The target was a SAV-6107-like HEPN domain-containing protein from Streptomyces.

Target sequence: MPEASPTSTDMGRDVDLALALAQGRPTGPAADEVRKRLRSHIWLLVDPAEEYAKDLADSRARDIATATVDHARGLLRDQGGDPAAMLRLLGKAVYHLMRYASQVQRHGQQQ

Starting nanobody, numbered sequentially along the chain: QVQLQESGGGVVGPGGSLRLACAFSGRTVGANTMAWFRQTPGEERDFVAAISRRRNKTSYGDFVEGRFTITRDNAKNTVNLQMNFLKPEDTADYYCAALVTGGSVSVSFYWGQGTQVTVSS

Here is the predicted structure of the unmutated complex.
């Protein structure tokens, strides 16, 4: 629930939780909620991550980052598959997109 | 400190319209990816819409079906959600969020306190 001060969600904790659930309990309400939150994180991250990927000077690094962003977008459309595998894929996508998105903020940040 | 405040919620009949606003303080809306989520009691928040920090690229959740539009107003430092053709299933608390990076791998988004939208017959 909202509080008097701003609230925040740490995407890294959800990545860790996804990997733990994939190993122990990949189905049920807790896993469903984590998959949903990870998809929401991807929705927030894909555009800044793509911005980072497109600005990479090295063509191999750019191709890898671009493929990572494209795969993450595909996960937003993917409804099926093994529940544990999906937790791992969503978690890995968020992990990589977080790293890409954080680097855009550093390069574009001004005082 | 980052602060987000939603406004514009209310009660409307089916097919009606509402315009939500999110005032952002501590940072400029143009420097951040901004989003709207919604939540019904007992459920996790659903993604509604996002607008990128650059070139105003927008994304929408599937349930939106072209009925909502997210925009940014840099002069007022707000992000707005125009909601048309509202349905009873759109009834929820609507939350504004801002994507904020901190540290090398720490990425978070901050939430406002929410504004209630109720679509009733």
């Amino acid at each position: 629930m909202p509080e008097a001060s701003p609230t925040s969600t740490d995407m890294g904790r959800d990545v860790d939780l996804a990997l733990a659930l994939a190993q122990g309990r990949p189905t049920g309400p807790a896993a469903d909620e984590v998959r949903k939150r990870l998809r929401s994180h991807i929705w927030l991250l894909v555009d800044p991550a793509e911005e980072y990927a497109k600005d990479l000077a090295d063509s191999r690094a750019r191709d890898i980052a671009t493929a990572t962003v494209d795969h993450a977008r595909g996960l937003l459309r993917d409804q099926g598959g093994d529940p544990a595998a999906m937790l791992r894929l969503l978690g890995k996508a968020v992990y990589h997109l977080m790293r890409y998105a954080s680097q855009v903020q550093r390069h574009g940040q001004q005082q | 400190q980052v602060q987000l405040q939603e406004s514009g919620g209310g009660v409307v009949g089916p097919g009606g319209s509402l315009r939500l606003a999110c005032a952002f303080s501590g940072r400029t809306v143009g420097a951040n990816t901004m989003a709207w989520f919604r939540q019904t009691p007992g459920e996790e928040r659903d993604f509604v819409a996002a607008i990128s920090r650059r070139r105003n690229k927008t994304s929408y959740g599937d349930f939106v079906e072209g009925r909502f539009t997210i925009t940014r107003d840099n002069a007022k430092n707000t992000v707005n959600l125009q909601m048309n053709f509202l349905k009873p299933e759109d009834t929820a608390d609507y939350y504004c969020a801002a994507l904020v990076t901190g540290g090398s791998v720490s990425v978070s988004f901050y939430w406002g306190q929410g504004t209630q939208v109720t679509v009733s017959s």

All structures and binding outcomes here were computed predictions, not measurements.

## Variant 1

L99->A and S108->A shortened two side chains in the binder's CDR3, where L99 rested on target L45 and S108 grazed target S8. The predicted call was reduced binding. No reliable binding position emerged; losing the leucine's hydrophobic contact may have contributed.

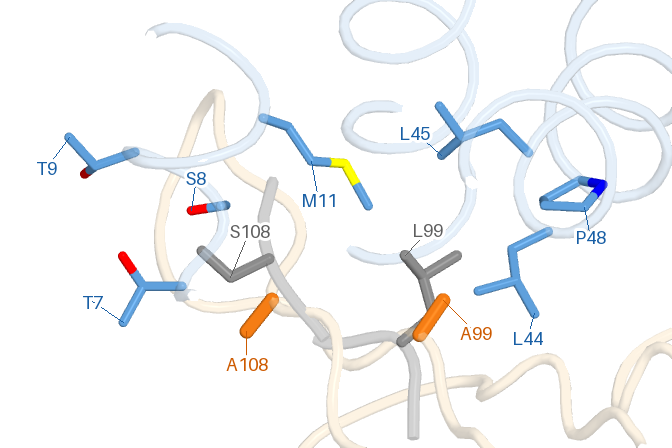
L99->A and S108->A near target S8, L44 and L45, with old side chains gray, new ones orange and target residues blue. Here and below, any dashes link polar atoms that lie close in one sampled model; the text follows the consensus of the predictions, so the two can differ.

## Variant 2

R27->Q in CDR1 and S108->N in CDR3 replaced residues that only brushed target Q109 and S8, respectively. In simulations, this variant was predicted to bind less favorably than the parent. Q27 kept its faint contact, N108 had no lasting partner, and framework Y95 left target P2. These peripheral changes offered no clear explanation.

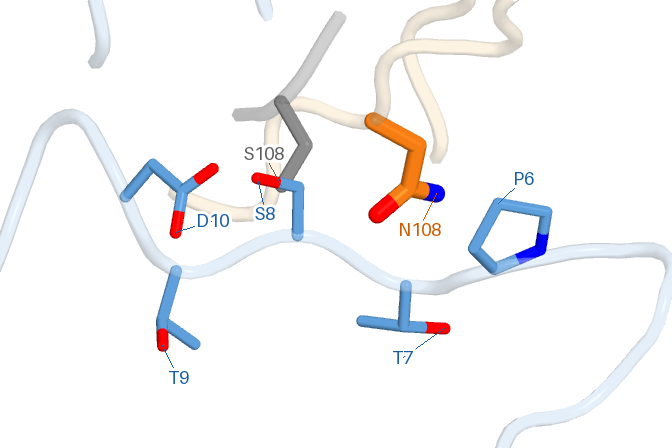
S108->N beside target T7, S8 and T9.

## Variant 3

R53->K changed a CDR2 arginine salt-bridged to target E51, and Y110->I a CDR3 tyrosine skimming target P6. The computed verdict was strongly detrimental. The binder could not be placed reliably. Lysine keeps the charge, so arginine's reach or the tyrosine ring may have mattered.

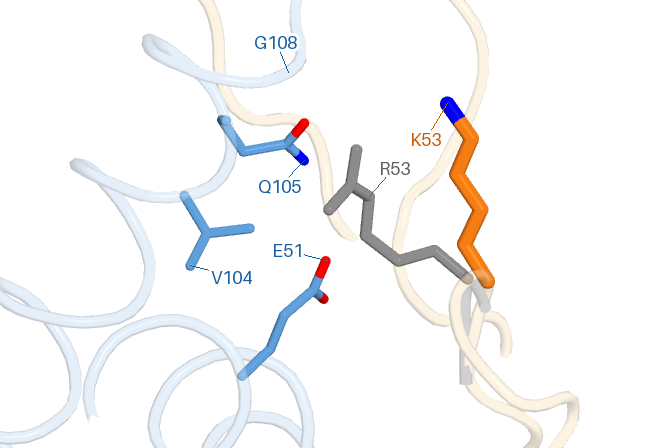
R53->K near target E51, overlaid on the parent's pose.

## Variant 4

S52->W and L99->F put aromatic rings where CDR2 lightly touched target D47 and CDR3 met target L45. In the model, they appeared to leave the binder much worse at binding. Its position became uncertain, perhaps because one or both rings crowded the target helix.

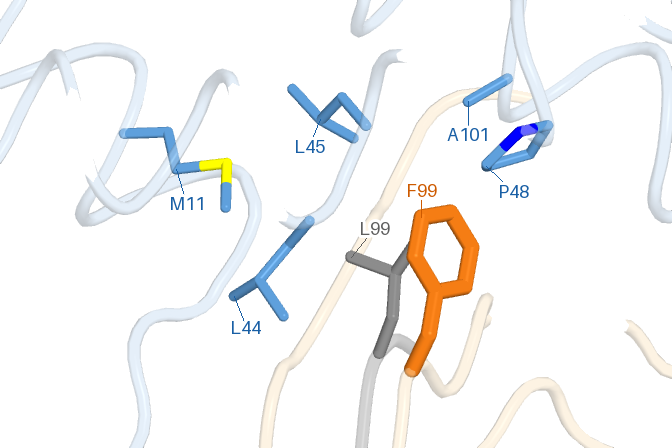
L99->F among target L44, L45 and P48.

## Variant 5

S52->Y and K57->R in CDR2 accompanied T101->N in CDR3. S52 had grazed target D47, and T101 target A101 and S102; K57 formed salt bridges with target D47 and E50, near the like-charged R73. The prediction was sharply reduced binding, without a dependable complex. Another ring at position 52 made crowding plausible, though unproven.

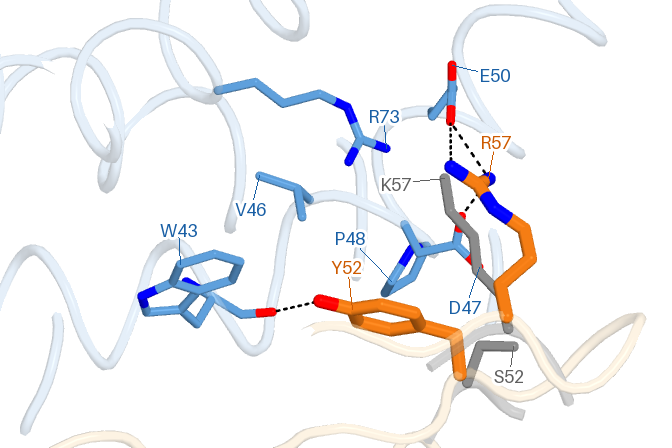
K57->R and S52->Y near target D47, E50 and R73.

## Variant 6

T33->Y enlarged a CDR1 residue just reaching target L44 and P48, and S104->Y a CDR3 residue with a backbone hydrogen bond to target S102. In simulations, predicted binding was far less favorable than the parent's. No clear arrangement emerged; either tyrosine may have needed more room than was available.

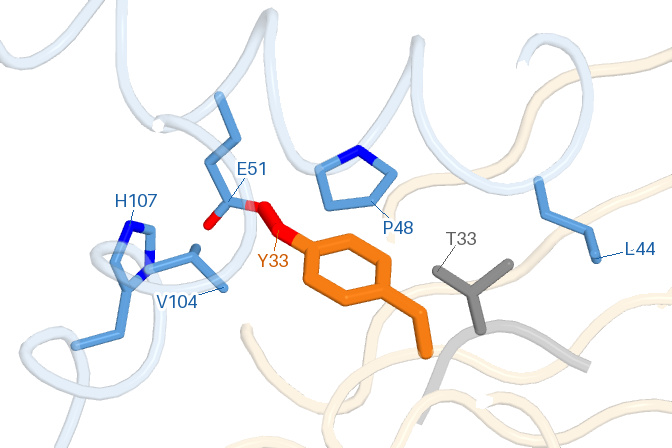
T33->Y near target L44, P48 and E51.

## Variant 7

A35->L altered a CDR1 residue lightly touching target L44, while R53->H replaced a salt-bridge partner of target E51. The predicted verdict was severely detrimental, and the pose was unresolved. Histidine, being mostly neutral, would probably pair poorly with glutamate, although the larger leucine could also have interfered.

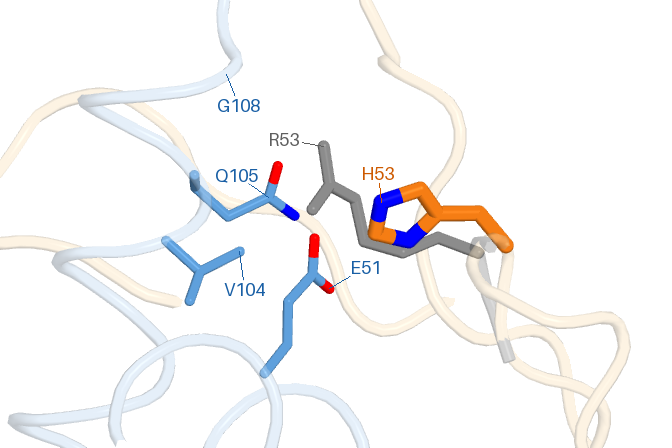
R53->H near target E51 and V104, laid onto the parent's pose.

## Variant 8

R53->W, R54->K and K57->D changed CDR2, where both arginines paired with target E51 and the lysine with target D47 and E50. The model suggested a much poorer binder and gave no trustworthy placement. Removing two positive charges and adding a negative one likely suited this acidic patch badly.

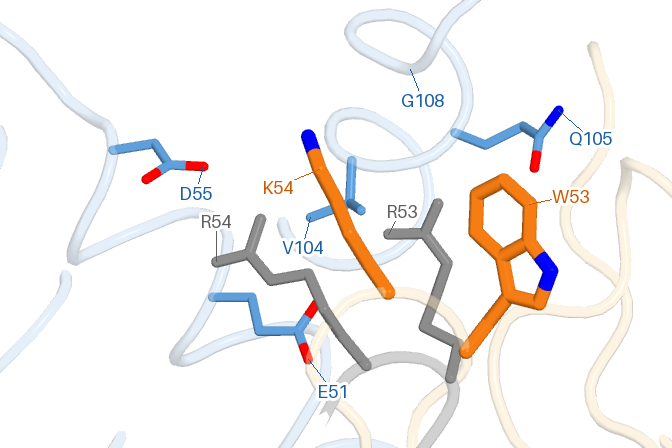
R54->K and R53->W near target E51 and D55.

## Variant 9

V107->F and F109->L changed CDR3, where V107 lay against target M98 and S102, and F109 against target M11 and L44. The predicted call was enhanced binding, and this variant became the parent.

F107 reached target S8, M11, L45, M98, A101 and S102, while L109 kept L44. Binder K57 lost its salt bridge to target D47. The new ring plausibly filled a largely hydrophobic space between helices, but this comparison could not separate the two substitutions.

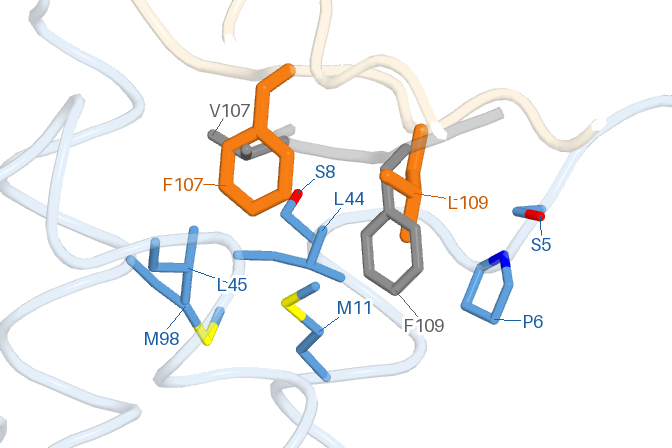
V107->F and F109->L among target M11, L44, L45 and M98, with the old binder laid onto the new pose.

## Variant 10

S52->K, T101->P and L109->F replaced residues packed against target D47, V104 and L44, respectively. In simulations, the variant was predicted to bind far less favorably than its parent and had no settled pose. Proline may have distorted CDR3, or either larger side chain may have fitted poorly.

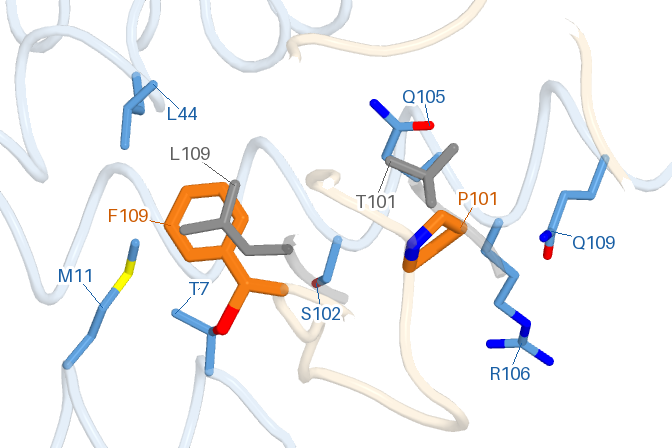
L109->F and T101->P with target M11, L44, S102 and Q105.

## Variant 11

R54->N removed an arginine that packed and paired with target E51, and L109->F restored the ring beside target L44. The computed verdict was detrimental. N54 made no steady contact, while F109 kept target L44 and added packing and a backbone hydrogen bond with T7. Either the lost charge or the ring's shape could have been responsible.

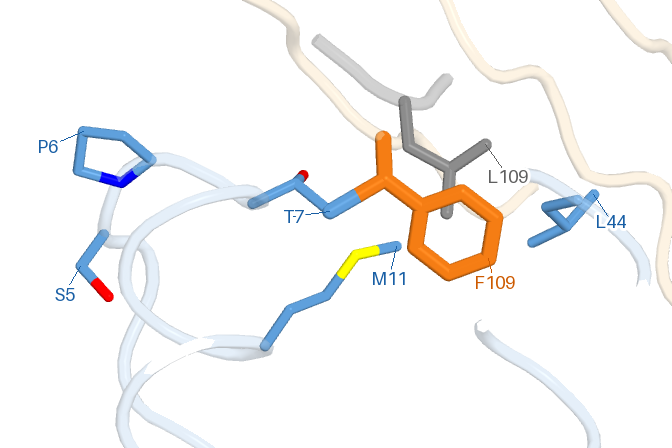
L109->F near target T7, M11 and L44.

## Variant 12

L109->F alone replaced the leucine resting on target L44. In the model, it appeared to leave the binder much worse at binding. F109 touched target P6, M11 and L44, while framework E44 lost its packing against target E33.

Broader contact at 109 therefore did not mean a better prediction; leucine apparently fitted better alongside F107. Why the previous variant suffered less remained unexplained.

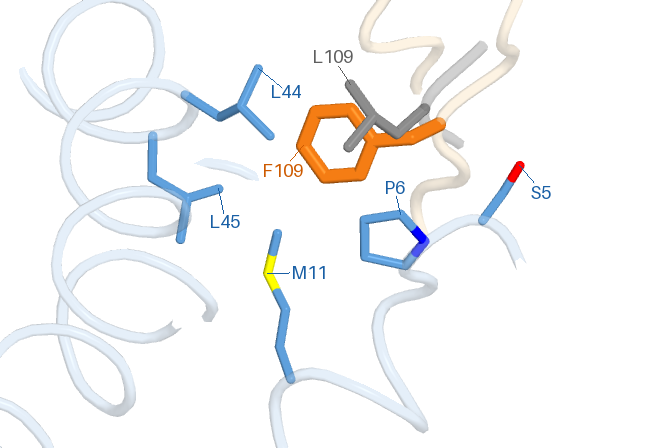
L109->F beside target P6, M11 and L44.

## Variant 13

N32->F changed a CDR1 residue with no stable target contact. The prediction was enhanced binding, and the substitution was carried forward.

F32 lay against target D47, P48 and E51. The binder shifted, moving its L99 from target P48 to L44 and breaking the salt bridge between its R53 and target E51. The ring probably helped by covering helix surface that asparagine had left unused.

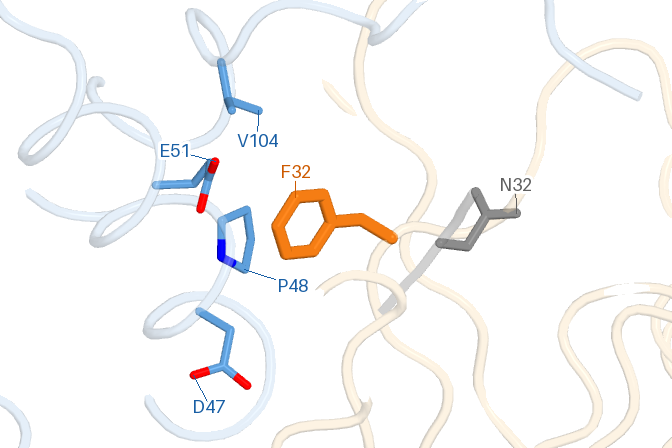
N32->F near target D47, P48 and E51.

## Variant 14

L99->V, G103->R and S106->G all fell in CDR3. L99 had packed against target L44, G103 had no regular partner, and S106 grazed target S102. In simulations, this variant was predicted to bind more favorably than the parent, which it replaced.

V99 touched both target L44 and P48, while R103 and G106 gained no contacts. The pose shifted again: binder T33 met target P48, W111 met target L44, and R53 regained target E51, although F32 left target P48 and E51. The compact valine may have let the binder reseat, but altered loop flexibility was also possible.

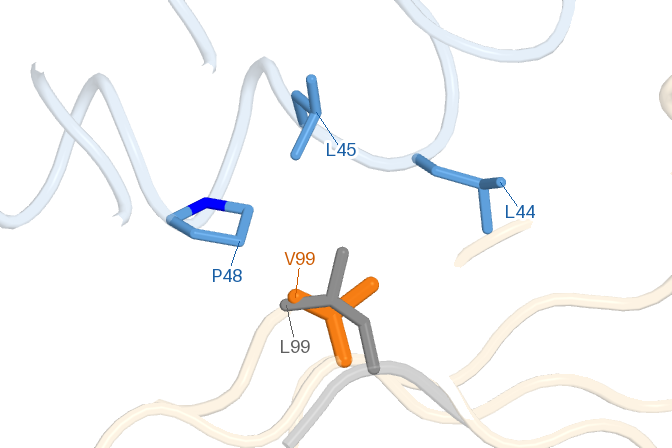
L99->V among target L44, L45 and P48.

## Variant 15

K57->N, T101->Y and F107->G came together. K57 had paired with target E50, T101 lay on target P48 and V104, and F107 sat among target M11, L45, M98 and their neighbors. The predicted verdict was heavily detrimental, with no credible pose. Losing both a ring and a salt bridge was a likely cause, though tyrosine's bulk may have contributed.

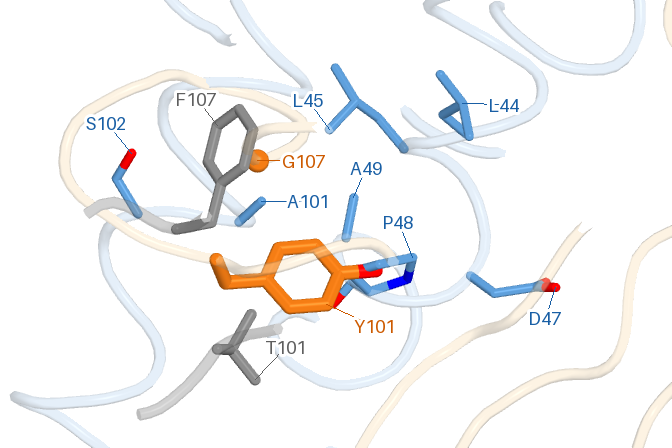
F107->G and T101->Y near target L45, P48 and A101, overlaid on the parent's pose.

## Variant 16

G102->A changed a CDR3 glycine brushing target Q105, and L109->Y the leucine against target T7 and L44. The modeled binder appeared far worse at binding. A102 kept its faint contact and Y109 added target M11, so the contacts did not explain the drop.

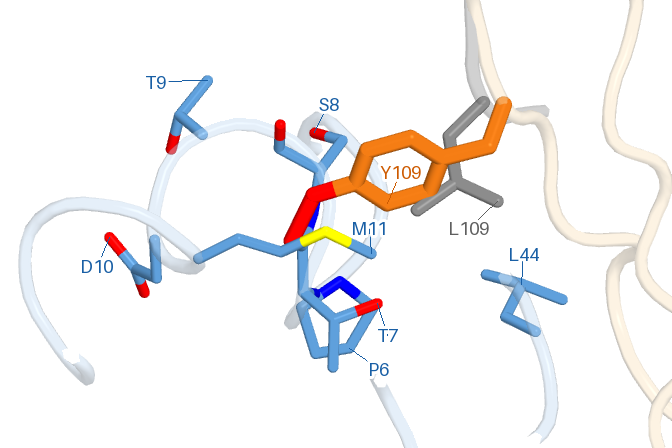
L109->Y beside target T7, M11 and L44.

## Variant 17

S59->N altered CDR2's contact with target W43, while V99->I and L109->V changed residues on target L44 that also touched P48 and T7, respectively. The predicted call was essentially unchanged binding, and the parent stayed. N59 and I99 kept the same partners, whereas V109 only skimmed the target. These modest changes seemed tolerated, though opposing effects could have canceled.

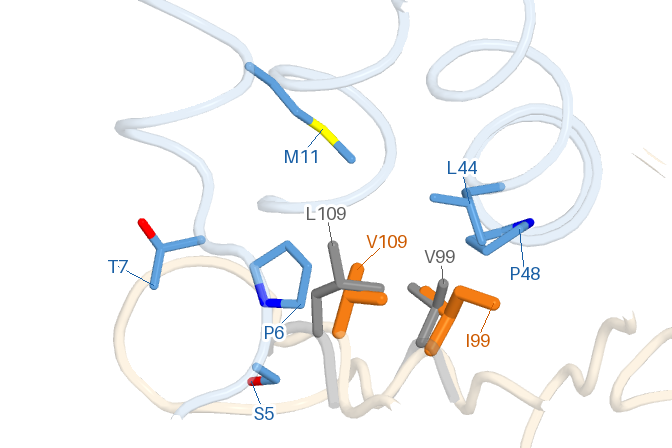
L109->V and V99->I near target M11, L44 and P48.

## Variant 18

R54->N, R103->Q and L109->Y were combined. R54 had lain on target E51 and paired with D55, R103 had no steady partner, and L109 touched target T7 and L44. In simulations, the variant was predicted to bind about as favorably as the parent, which was retained.

N54 only grazed target E51, Q103 remained free, and Y109 met target M11 and T7, hydrogen-bonding to the latter's backbone. The binder shifted, costing R53 its salt bridge but bringing F32 onto target D47, P48 and E51. Gains and losses may have balanced.

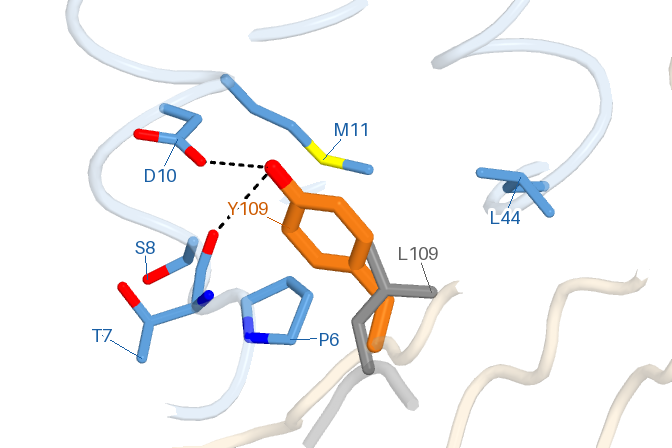
L109->Y near target T7, S8 and M11.

## What the predictions favored

The best design was variant 14, carrying N32->F, L99->V, G103->R, S106->G, V107->F and F109->L. It had a confidently modeled interface and was predicted to bind far better than the start.

Final sequence: QVQLQESGGGVVGPGGSLRLACAFSGRTVGAFTMAWFRQTPGEERDFVAAISRRRNKTSYGDFVEGRFTITRDNAKNTVNLQMNFLKPEDTADYYCAAVVTGRSVGFSLYWGQGTQVTVSS

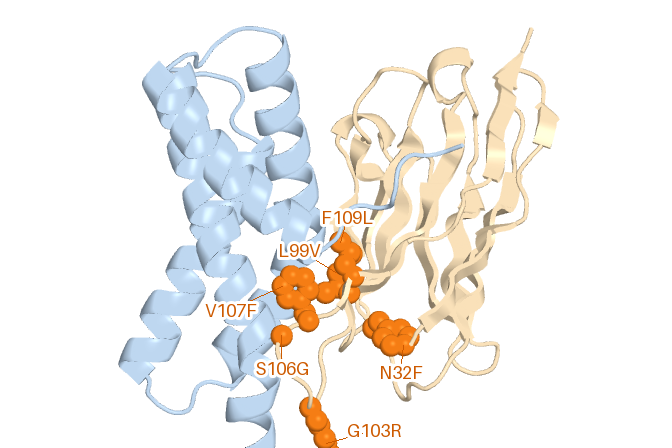
The final complex, with the target pale blue, the binder pale orange and substituted side chains as orange spheres.

The predictions favored a hydrophobic CDR3: phenylalanine at 107 against target M11, L45 and M98, leucine at 109 on target L44, and valine or isoleucine at 99 across target L44 and P48. Phenylalanine at CDR1 position 32 helped on its own, although its contacts varied with the pose.

Around this core, the best design kept positive CDR2 residues, with R53, R54 and K57 facing target E51, D55 and E50, respectively; R54 appeared the most replaceable. The framework, never varied, placed F37 and W111 on target L44, F47 on target W43, and acidic E44 and D46 against target R37 and K36.

The clearest thing to avoid was phenylalanine at 109 alongside F107, while tyrosine there depended on the accompanying substitutions. The predictions also disfavored combinations that put bulky residues at binder positions 33, 35 or 52, placed alanine or phenylalanine at 99, or replaced R53, K57, T101 or F107, though none of those changes was tested alone.